# Reading an antibody interface with a UPF0250 protein

The target is the bacterial UPF0250 protein DDW55_15180: MSDEENAEAGKLEFPCQIGIKAMGRQTEQFAEIVKAVVAMHVNDDAIVEVRIRSSSAGKYLSVTCEVQLEDREQMEAIYAAMFEHPDILMTL

The starting binder is an antibody Fv: VH: EVQLVQSGAEVKKPGSSVKVSCKASGGFSDGMDISWVRQAPGQGLEWMGGIIPIFDIANYAQKFQGRVTITADESTSTAYMELSSLRSEDTAVYYCARLMIKRPYDYGSWGQGTLVTVSS VL: NFMLTQPHSVSESPGKTVTISCTRSSGKIKYALVYWYQQRPGSAPTTVIYRNNNRASGVPDRFSGSIDSSSNSASLTISGLKTEDEADYYCQSIDGSTMYNVFGGGTKLTVL

Here is the predicted structure of the unmutated complex.
Amino acid sequence: MSDEENAEAGKLEFPCQIGIKAMGRQTEQFAEIVKAVVAMHVNDDAIVEVRIRSSSAGKYLSVTCEVQLEDREQMEAIYAAMFEHPDILMTL
Amino acid sequence: EVQLVQSGAEVKKPGSSVKVSCKASGGFSDGMDISWVRQAPGQGLEWMGGIIPIFDIANYAQKFQGRVTITADESTSTAYMELSSLRSEDTAVYYCARLMIKRPYDYGSWGQGTLVTVSS
Amino acid sequence: NFMLTQPHSVSESPGKTVTISCTRSSGKIKYALVYWYQQRPGSAPTTVIYRNNNRASGVPDRFSGSIDSSSNSASLTISGLKTEDEADYYCQSIDGSTMYNVFGGGTKLTVL
Repeated sequence: MSDEENAEAGKLEFPCQIGIKAMGRQTEQFAEIVKAVVAMHVNDDAIVEVRIRSSSAGKYLSVTCEVQLEDREQMEAIYAAMFEHPDILMTL
Repeated sequence: EVQLVQSGAEVKKPGSSVKVSCKASGGFSDGMDISWVRQAPGQGLEWMGGIIPIFDIANYAQKFQGRVTITADESTSTAYMELSSLRSEDTAVYYCARLMIKRPYDYGSWGQGTLVTVSS
Repeated sequence: NFMLTQPHSVSESPGKTVTISCTRSSGKIKYALVYWYQQRPGSAPTTVIYRNNNRASGVPDRFSGSIDSSSNSASLTISGLKTEDEADYYCQSIDGSTMYNVFGGGTKLTVL
């Protein structure tokens, strides 16, 4: 699954809507951190939906933002910001 | 400081598989990646894939999809790369490395390399 | 999806300065973190520059890294060249959206 999703990201045509997933430790602030990072790089109201799931005995949290993207630069900026954020341990 | 120690050199026949190990001294920390990079004789570095062991999520370069399996065992702090259906072109030194570095003062590390020779 | 292109080889005299380029084919390099590795024959690569412009421990300050957004490239600059700097040098970056690592093709530095 992750390998096919990675290959498909390389083939995206813009504009498009995608799910951007971030994983980190279960904290009260993690979901808001992810939403804030994504929101900084997209148009108003571009975050269409946010899904939150706990993983493995509640130690980790998965946050998925469904995001309307206008161009590849928006996507690149989001993933770069998430990669540099110390609380975001993994992105998909 | 994380040190990566790999298993020893291997000689394999075409059509077989090889499984190389990479032990991370001090264990797997949160967000630690273990990537696999190979280098054929006289050639450059080629990323094959990687894993983040605490999530047990592996990612593969498209060229190797279907032939490579990357796994990790947290209890032994050891990652593994298995390459199947070996061909002579797979003769290379295989490195494990930490490449997905998020912390500002961490610059990763490389294992010592494992020579895999594929010959009839 | 993107490539990192390096010159195949560069050469320069001891005491001089060399710059090794690393050009990204698509996507903006300013959104990437670029690493530089030195590899001597028979040895594993070692990090010389991490996160665009930081030197790894023990790397002399004559090594520096930079980013040029207008040419979409990164550069490794080595001043005061010494014969011990003769090695292969690789740039590397990650595609954050796919977690895919990309290496440049490598540059053989000759000090002569």

The site has two parts. The target's strands present Met23, Arg25, Tyr60 and Leu89 through Leu92, mostly to the heavy chain. A target helix presents Tyr79, Phe83 and the acidic Glu73, Glu76 and Glu84, mostly to the light chain.

All structures and outcomes here are computed predictions, not laboratory measurements. Each mutant is compared with the baseline, the best design so far, and numbering is sequential along each chain.

## The edges of the site

Q: How do heavy D30R and light T98N affect binding strength?

A: Predicted strength falls sharply. Heavy Asp30 forms a salt bridge with target Arg25 and rests against Leu89, while light Thr98 only grazes target Asn6. Arginine might repel Arg25, but the mutant has no reliable pose to confirm this.

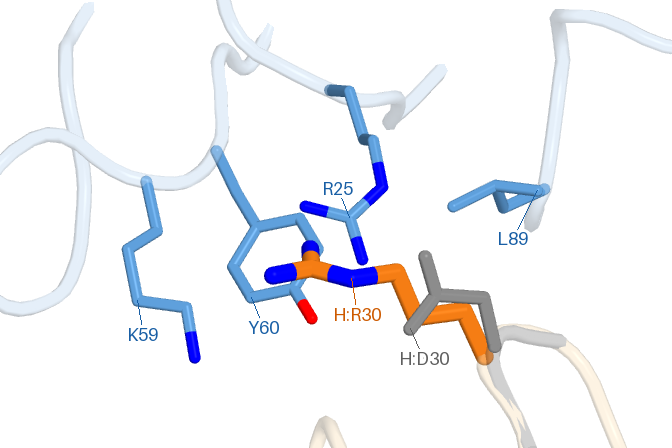
Heavy D30R overlaid on the baseline pose, with the old side chain gray, the new one orange, and target Arg25, Lys59, Tyr60 and Leu89 blue. Only one of the repeated predictions is pictured each time, with dashes for its possible hydrogen bonds; the text counts only contacts that most of the models share.

Q: Were the binder to carry heavy I57P and light T98N, how would it fare?

A: Likely worse than the baseline. Heavy Ile57 lies against target Met23 and Met90, and proline could reduce that cover or distort the loop. The new contacts are uncertain, and light T98N may share the blame.

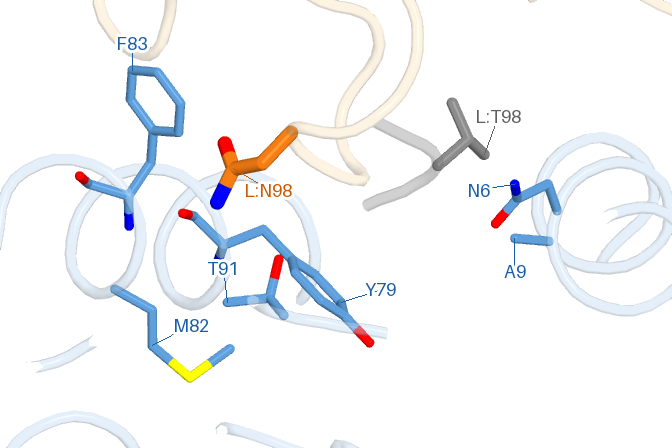
Light T98N overlaid on the baseline pose, near target Asn6, Tyr79, Phe83 and Thr91.

Q: Verdict on heavy D30Q with light G27K?

A: Strongly detrimental, by prediction. Glutamine lacks the charge that pairs heavy Asp30 with target Arg25, and light Gly27, which skims target Glu76, gains a long side chain. Either could matter, as the mutant cannot be placed reliably.

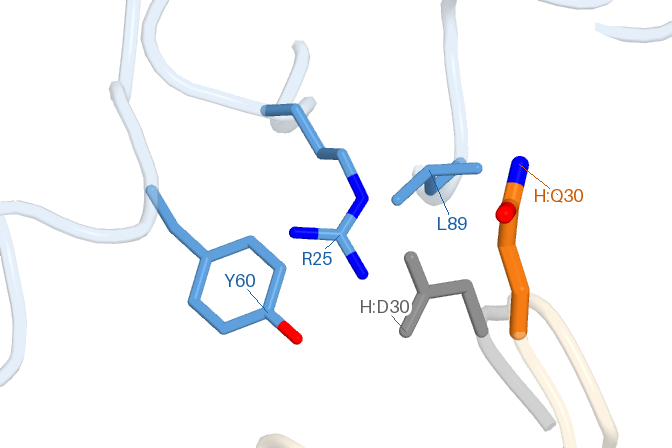
Heavy D30Q overlaid on the baseline pose, beside target Arg25, Tyr60 and Leu89.

Q: What do light Y31L and L33K do to the interaction?

A: Nothing notable; it is predicted to hold. Light Tyr31 hydrogen-bonds to target Glu73 and covers Glu76, Ala77 and Ala80, whereas leucine keeps only Glu76. Light position 33 trades target Phe83 for Glu84. The contacts do not explain why these losses are tolerated, and the starting design remains the baseline.

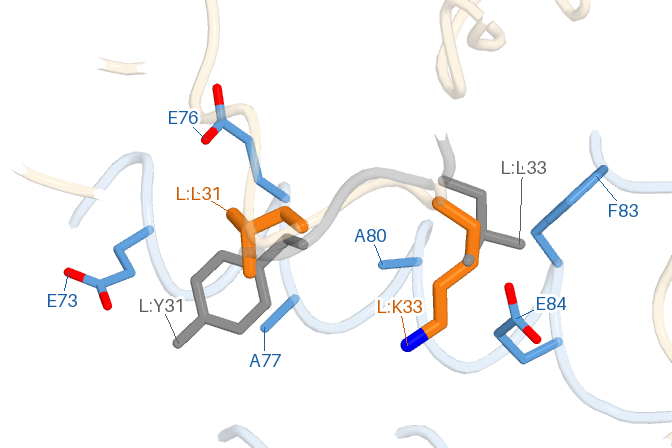
Light Y31L and L33K with target Glu73, Glu76, Ala77, Ala80, Phe83 and Glu84.

## The strand face

Q: Would I regret ordering heavy G31I with light M99N?

A: No, predicted binding improves greatly. Heavy Gly31 hardly reaches target Leu89, but isoleucine nestles among Met23, Tyr60, Leu89 and Met90, plausibly filling a hydrophobic gap. Light position 99 goes from brushing target Thr91 to resting on Leu92. The pose shifts, and both replacements enter the baseline.

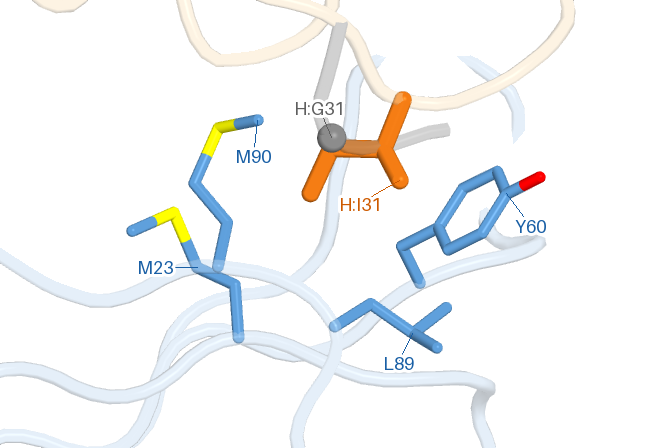
Heavy G31I with target Met23, Tyr60, Leu89 and Met90, the old binder overlaid on the new pose.

Q: Is heavy I31G affinity-enhancing, affinity-reducing or neutral?

A: Affinity-reducing, as modelled. Glycine leaves only a faint contact with target Leu89, and heavy Phe55 returns to target Leu89 and Met90 as the pose shifts. Because light Asn99 stays, this mutant isolates a benefit from heavy Ile31.

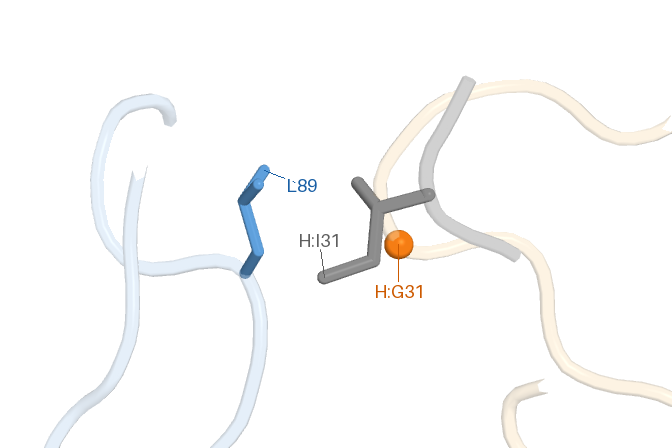
Heavy I31G with target Leu89, the old binder overlaid on the new pose.

Q: What is the impact of heavy I31G together with light K28S?

A: Computed binding strength drops steeply. The isoleucine's packing disappears again. Light Ser28 keeps a backbone hydrogen bond to target Glu76 but loses lysine's salt bridge with Glu73. The larger drop than with heavy I31G alone suggests that this charge pair helps.

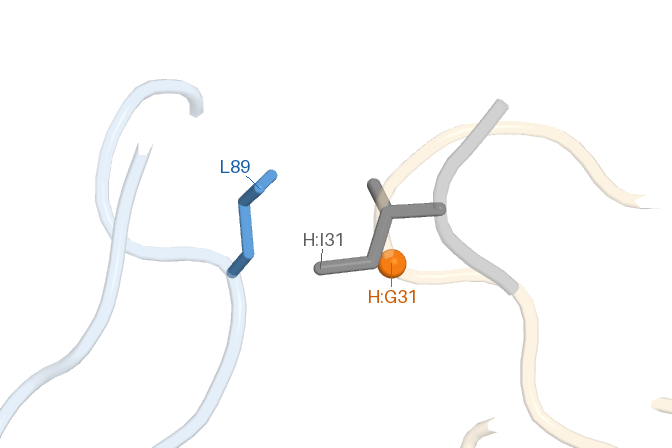
Heavy I31G beside target Leu89, with the old binder superimposed on the new pose.

Q: How would the binder fare with heavy M32V and F55E?

A: Likely far worse. Heavy Met32 scarcely meets target Met90, but heavy Phe55 sits in a broad patch including target Met23, Arg53 and Tyr60. Burying a carboxylate there could be costly, though no dependable pose emerges and neither replacement is tested alone.

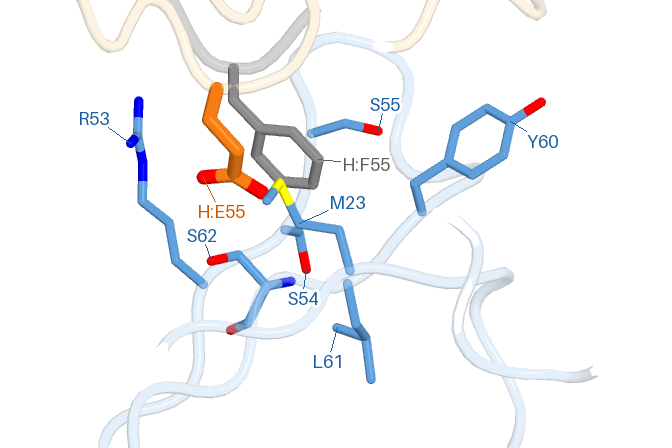
Heavy F55E overlaid on the baseline pose, amid target residues including Met23, Arg53 and Tyr60.

Q: Verdict on heavy D30F plus I52D?

A: Predicted to be highly detrimental. In this baseline, heavy Asp30 hydrogen-bonds to target Tyr60, and heavy Ile52 touches target Met23, Met90 and Leu92. The mutant's placement is uncertain, but losing a polar partner and putting an acid against hydrophobic residues could both hurt.

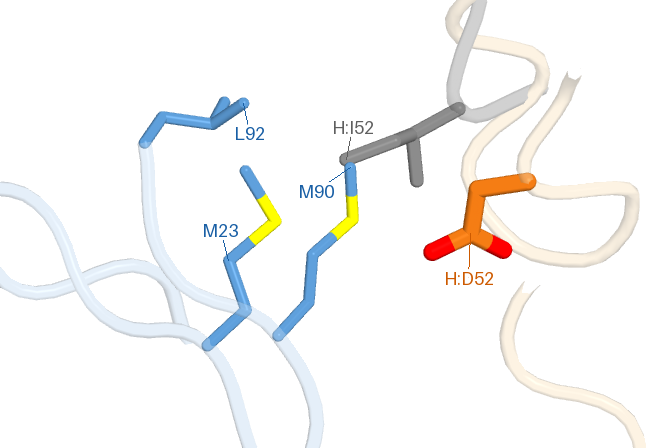
Heavy I52D with target Met23, Met90 and Leu92.

## The helix and its neighbouring strand

Q: What do light G27S and Y31A do to the interaction?

A: They are expected to loosen it greatly. Light Ala31 merely brushes target Ala80, giving up tyrosine's helix packing and hydrogen bond to Glu73. Light Ser27 makes no steady contact where glycine grazed target Arg72 and Glu76. Nearby, light Arg24 and Lys28 lose polar links to target Glu76, suggesting a wider disturbance of the loop.

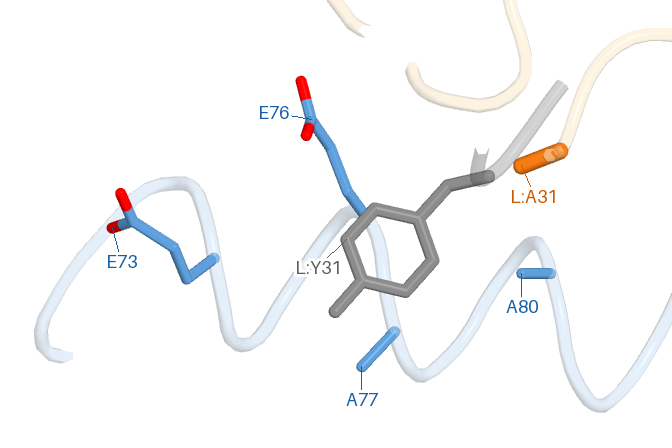
Light Y31A with target Glu73, Glu76, Ala77 and Ala80.

Q: Would I regret ordering heavy I52F with light L33P?

A: No, modelled binding improves. Heavy Phe52 keeps target Met90 but loses Met23 and Leu92, while light Pro33 touches target Phe83 as leucine did. The pose shifts, bringing heavy Phe55 and Ile57 onto target Met90 as heavy Ile31 leaves it. Overall fit may explain the gain, but neither replacement earns sole credit. Both join the baseline.

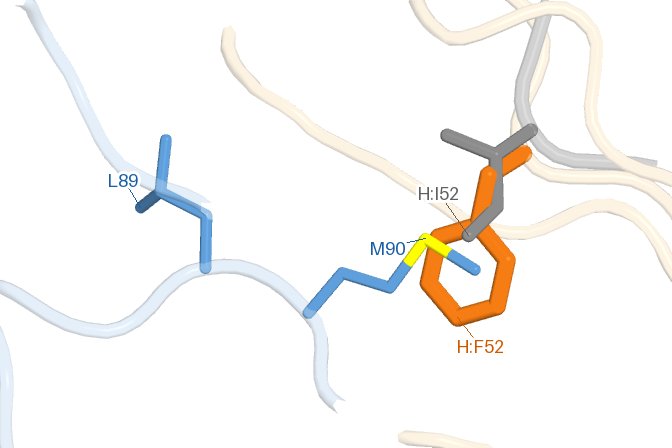
Heavy I52F with target Leu89 and Met90, the old binder overlaid on the new pose.

Q: How should light G96L be classified for affinity?

A: Affinity-enhancing, by prediction. Glycine's backbone hydrogen bond to target Thr91 gives way to leucine packing against Tyr79 and Phe83. Covering these aromatic rings probably outweighs both that loss and light Ile94's departure from target Phe83. The replacement is carried forward.

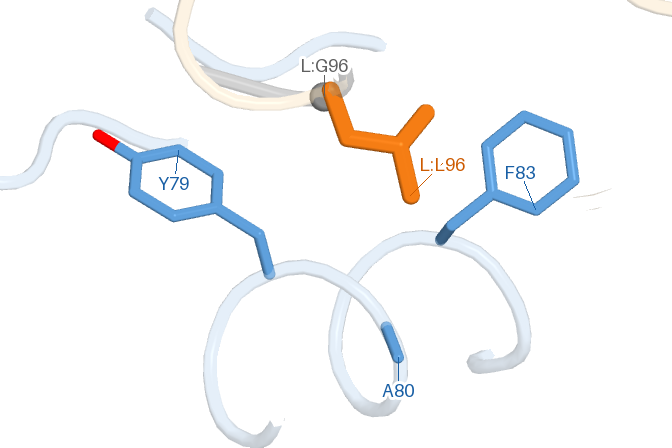
Light G96L with target Tyr79, Ala80 and Phe83.

Q: How does heavy F52R affect binding strength?

A: Predicted strength is about unchanged. Arginine keeps the contact with target Met90 and adds a hydrogen bond to the Leu89 backbone, perhaps just repaying the cost of partly burying a charge. The baseline keeps heavy Phe52.

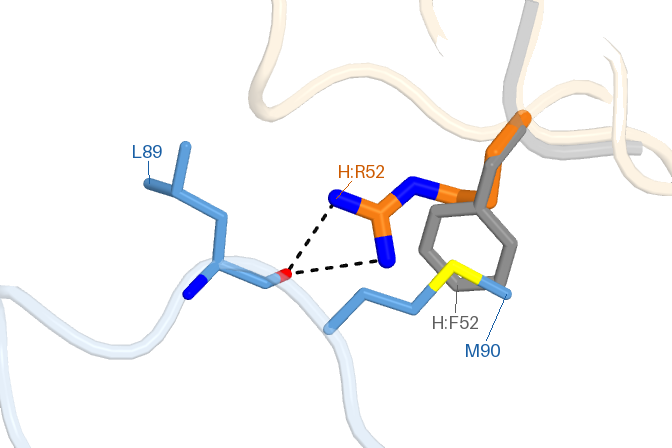
Heavy F52R with target Leu89 and Met90.

Q: Were the binder to carry light Y31A and Y35W, how would it fare?

A: Likely worse than the baseline. Light Trp35 leans on target Phe83, which tyrosine hardly reached. Light Ala31, however, keeps only target Glu76 and loses the Glu73 hydrogen bond. The added packing may not make up for the uncovered helix.

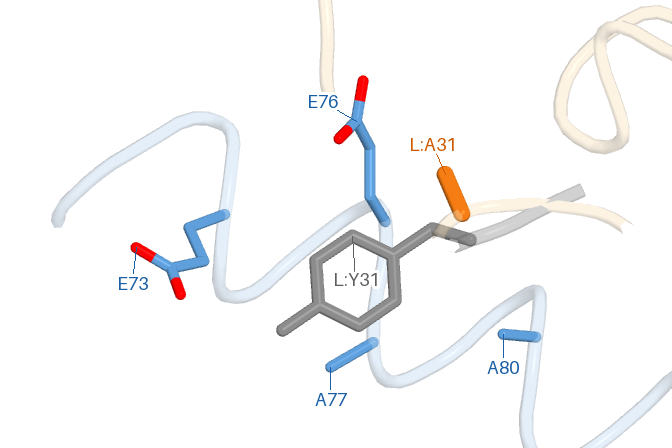
Light Y31A beside target Glu73, Glu76, Ala77 and Ala80.

Q: Verdict on heavy F55W with K102Y?

A: Detrimental, as computed. Heavy Trp55 keeps target Met23, Tyr60 and Met90 but loses Leu89. Heavy Tyr102 retains target Phe83, adds Leu89 and Met90, and exchanges lysine's hydrogen bond to the Ile88 backbone for one to Thr91. These contacts do not clearly explain the decline.

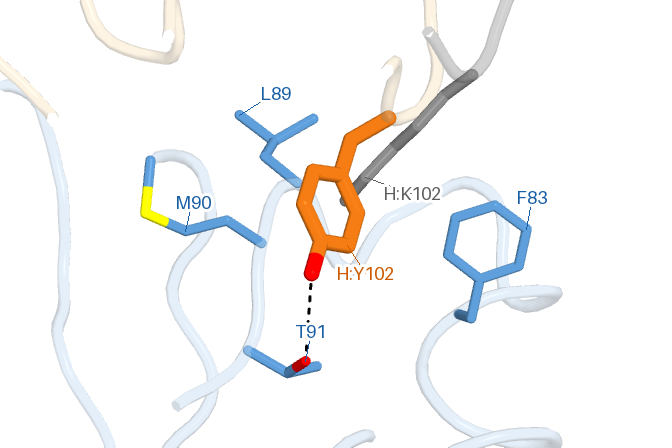
Heavy K102Y with target Phe83, Leu89, Met90 and Thr91, the old binder overlaid on the new pose.

## The whole interface

The best design carries heavy G31I and I52F with light L33P, G96L and M99N. It has a confidently modelled interface and is predicted to bind far better than the start.

Its sequence is: VH: EVQLVQSGAEVKKPGSSVKVSCKASGGFSDIMDISWVRQAPGQGLEWMGGIFPIFDIANYAQKFQGRVTITADESTSTAYMELSSLRSEDTAVYYCARLMIKRPYDYGSWGQGTLVTVSS VL: NFMLTQPHSVSESPGKTVTISCTRSSGKIKYAPVYWYQQRPGSAPTTVIYRNNNRASGVPDRFSGSIDSSSNSASLTISGLKTEDEADYYCQSIDLSTNYNVFGGGTKLTVL

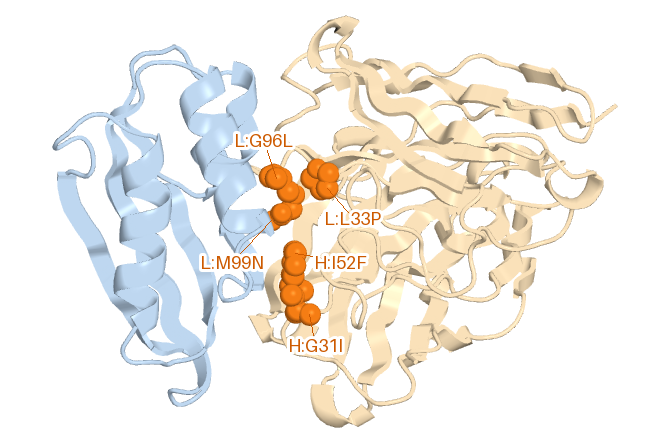
The final complex, with the target pale blue, the binder pale orange and side chains that differ from the start as orange spheres.

On the strands, the predictions favor hydrophobic cover for target Met23, Tyr60, Leu89 and Met90. Heavy Ile31 has direct support, while heavy Phe55 and Ile57 are supported only by paired replacements. Heavy position 52 accepts phenylalanine or arginine, both able to lie against target Met90. At heavy position 30, aspartate near target Arg25 looks safest.

On the helix, they favor leucine at light position 96 against target Tyr79 and Phe83, with light Pro33 and heavy Lys102 also meeting Phe83. Positively charged light Lys28 and Arg51 complement target Glu73 and Glu84. Light position 31 appears to need bulk, from tyrosine or possibly leucine.

The predictions argue against glycine at heavy position 31 and, less directly, against acids at heavy 52 or 55, proline at heavy 57, serine at light 28 and alanine at light 31.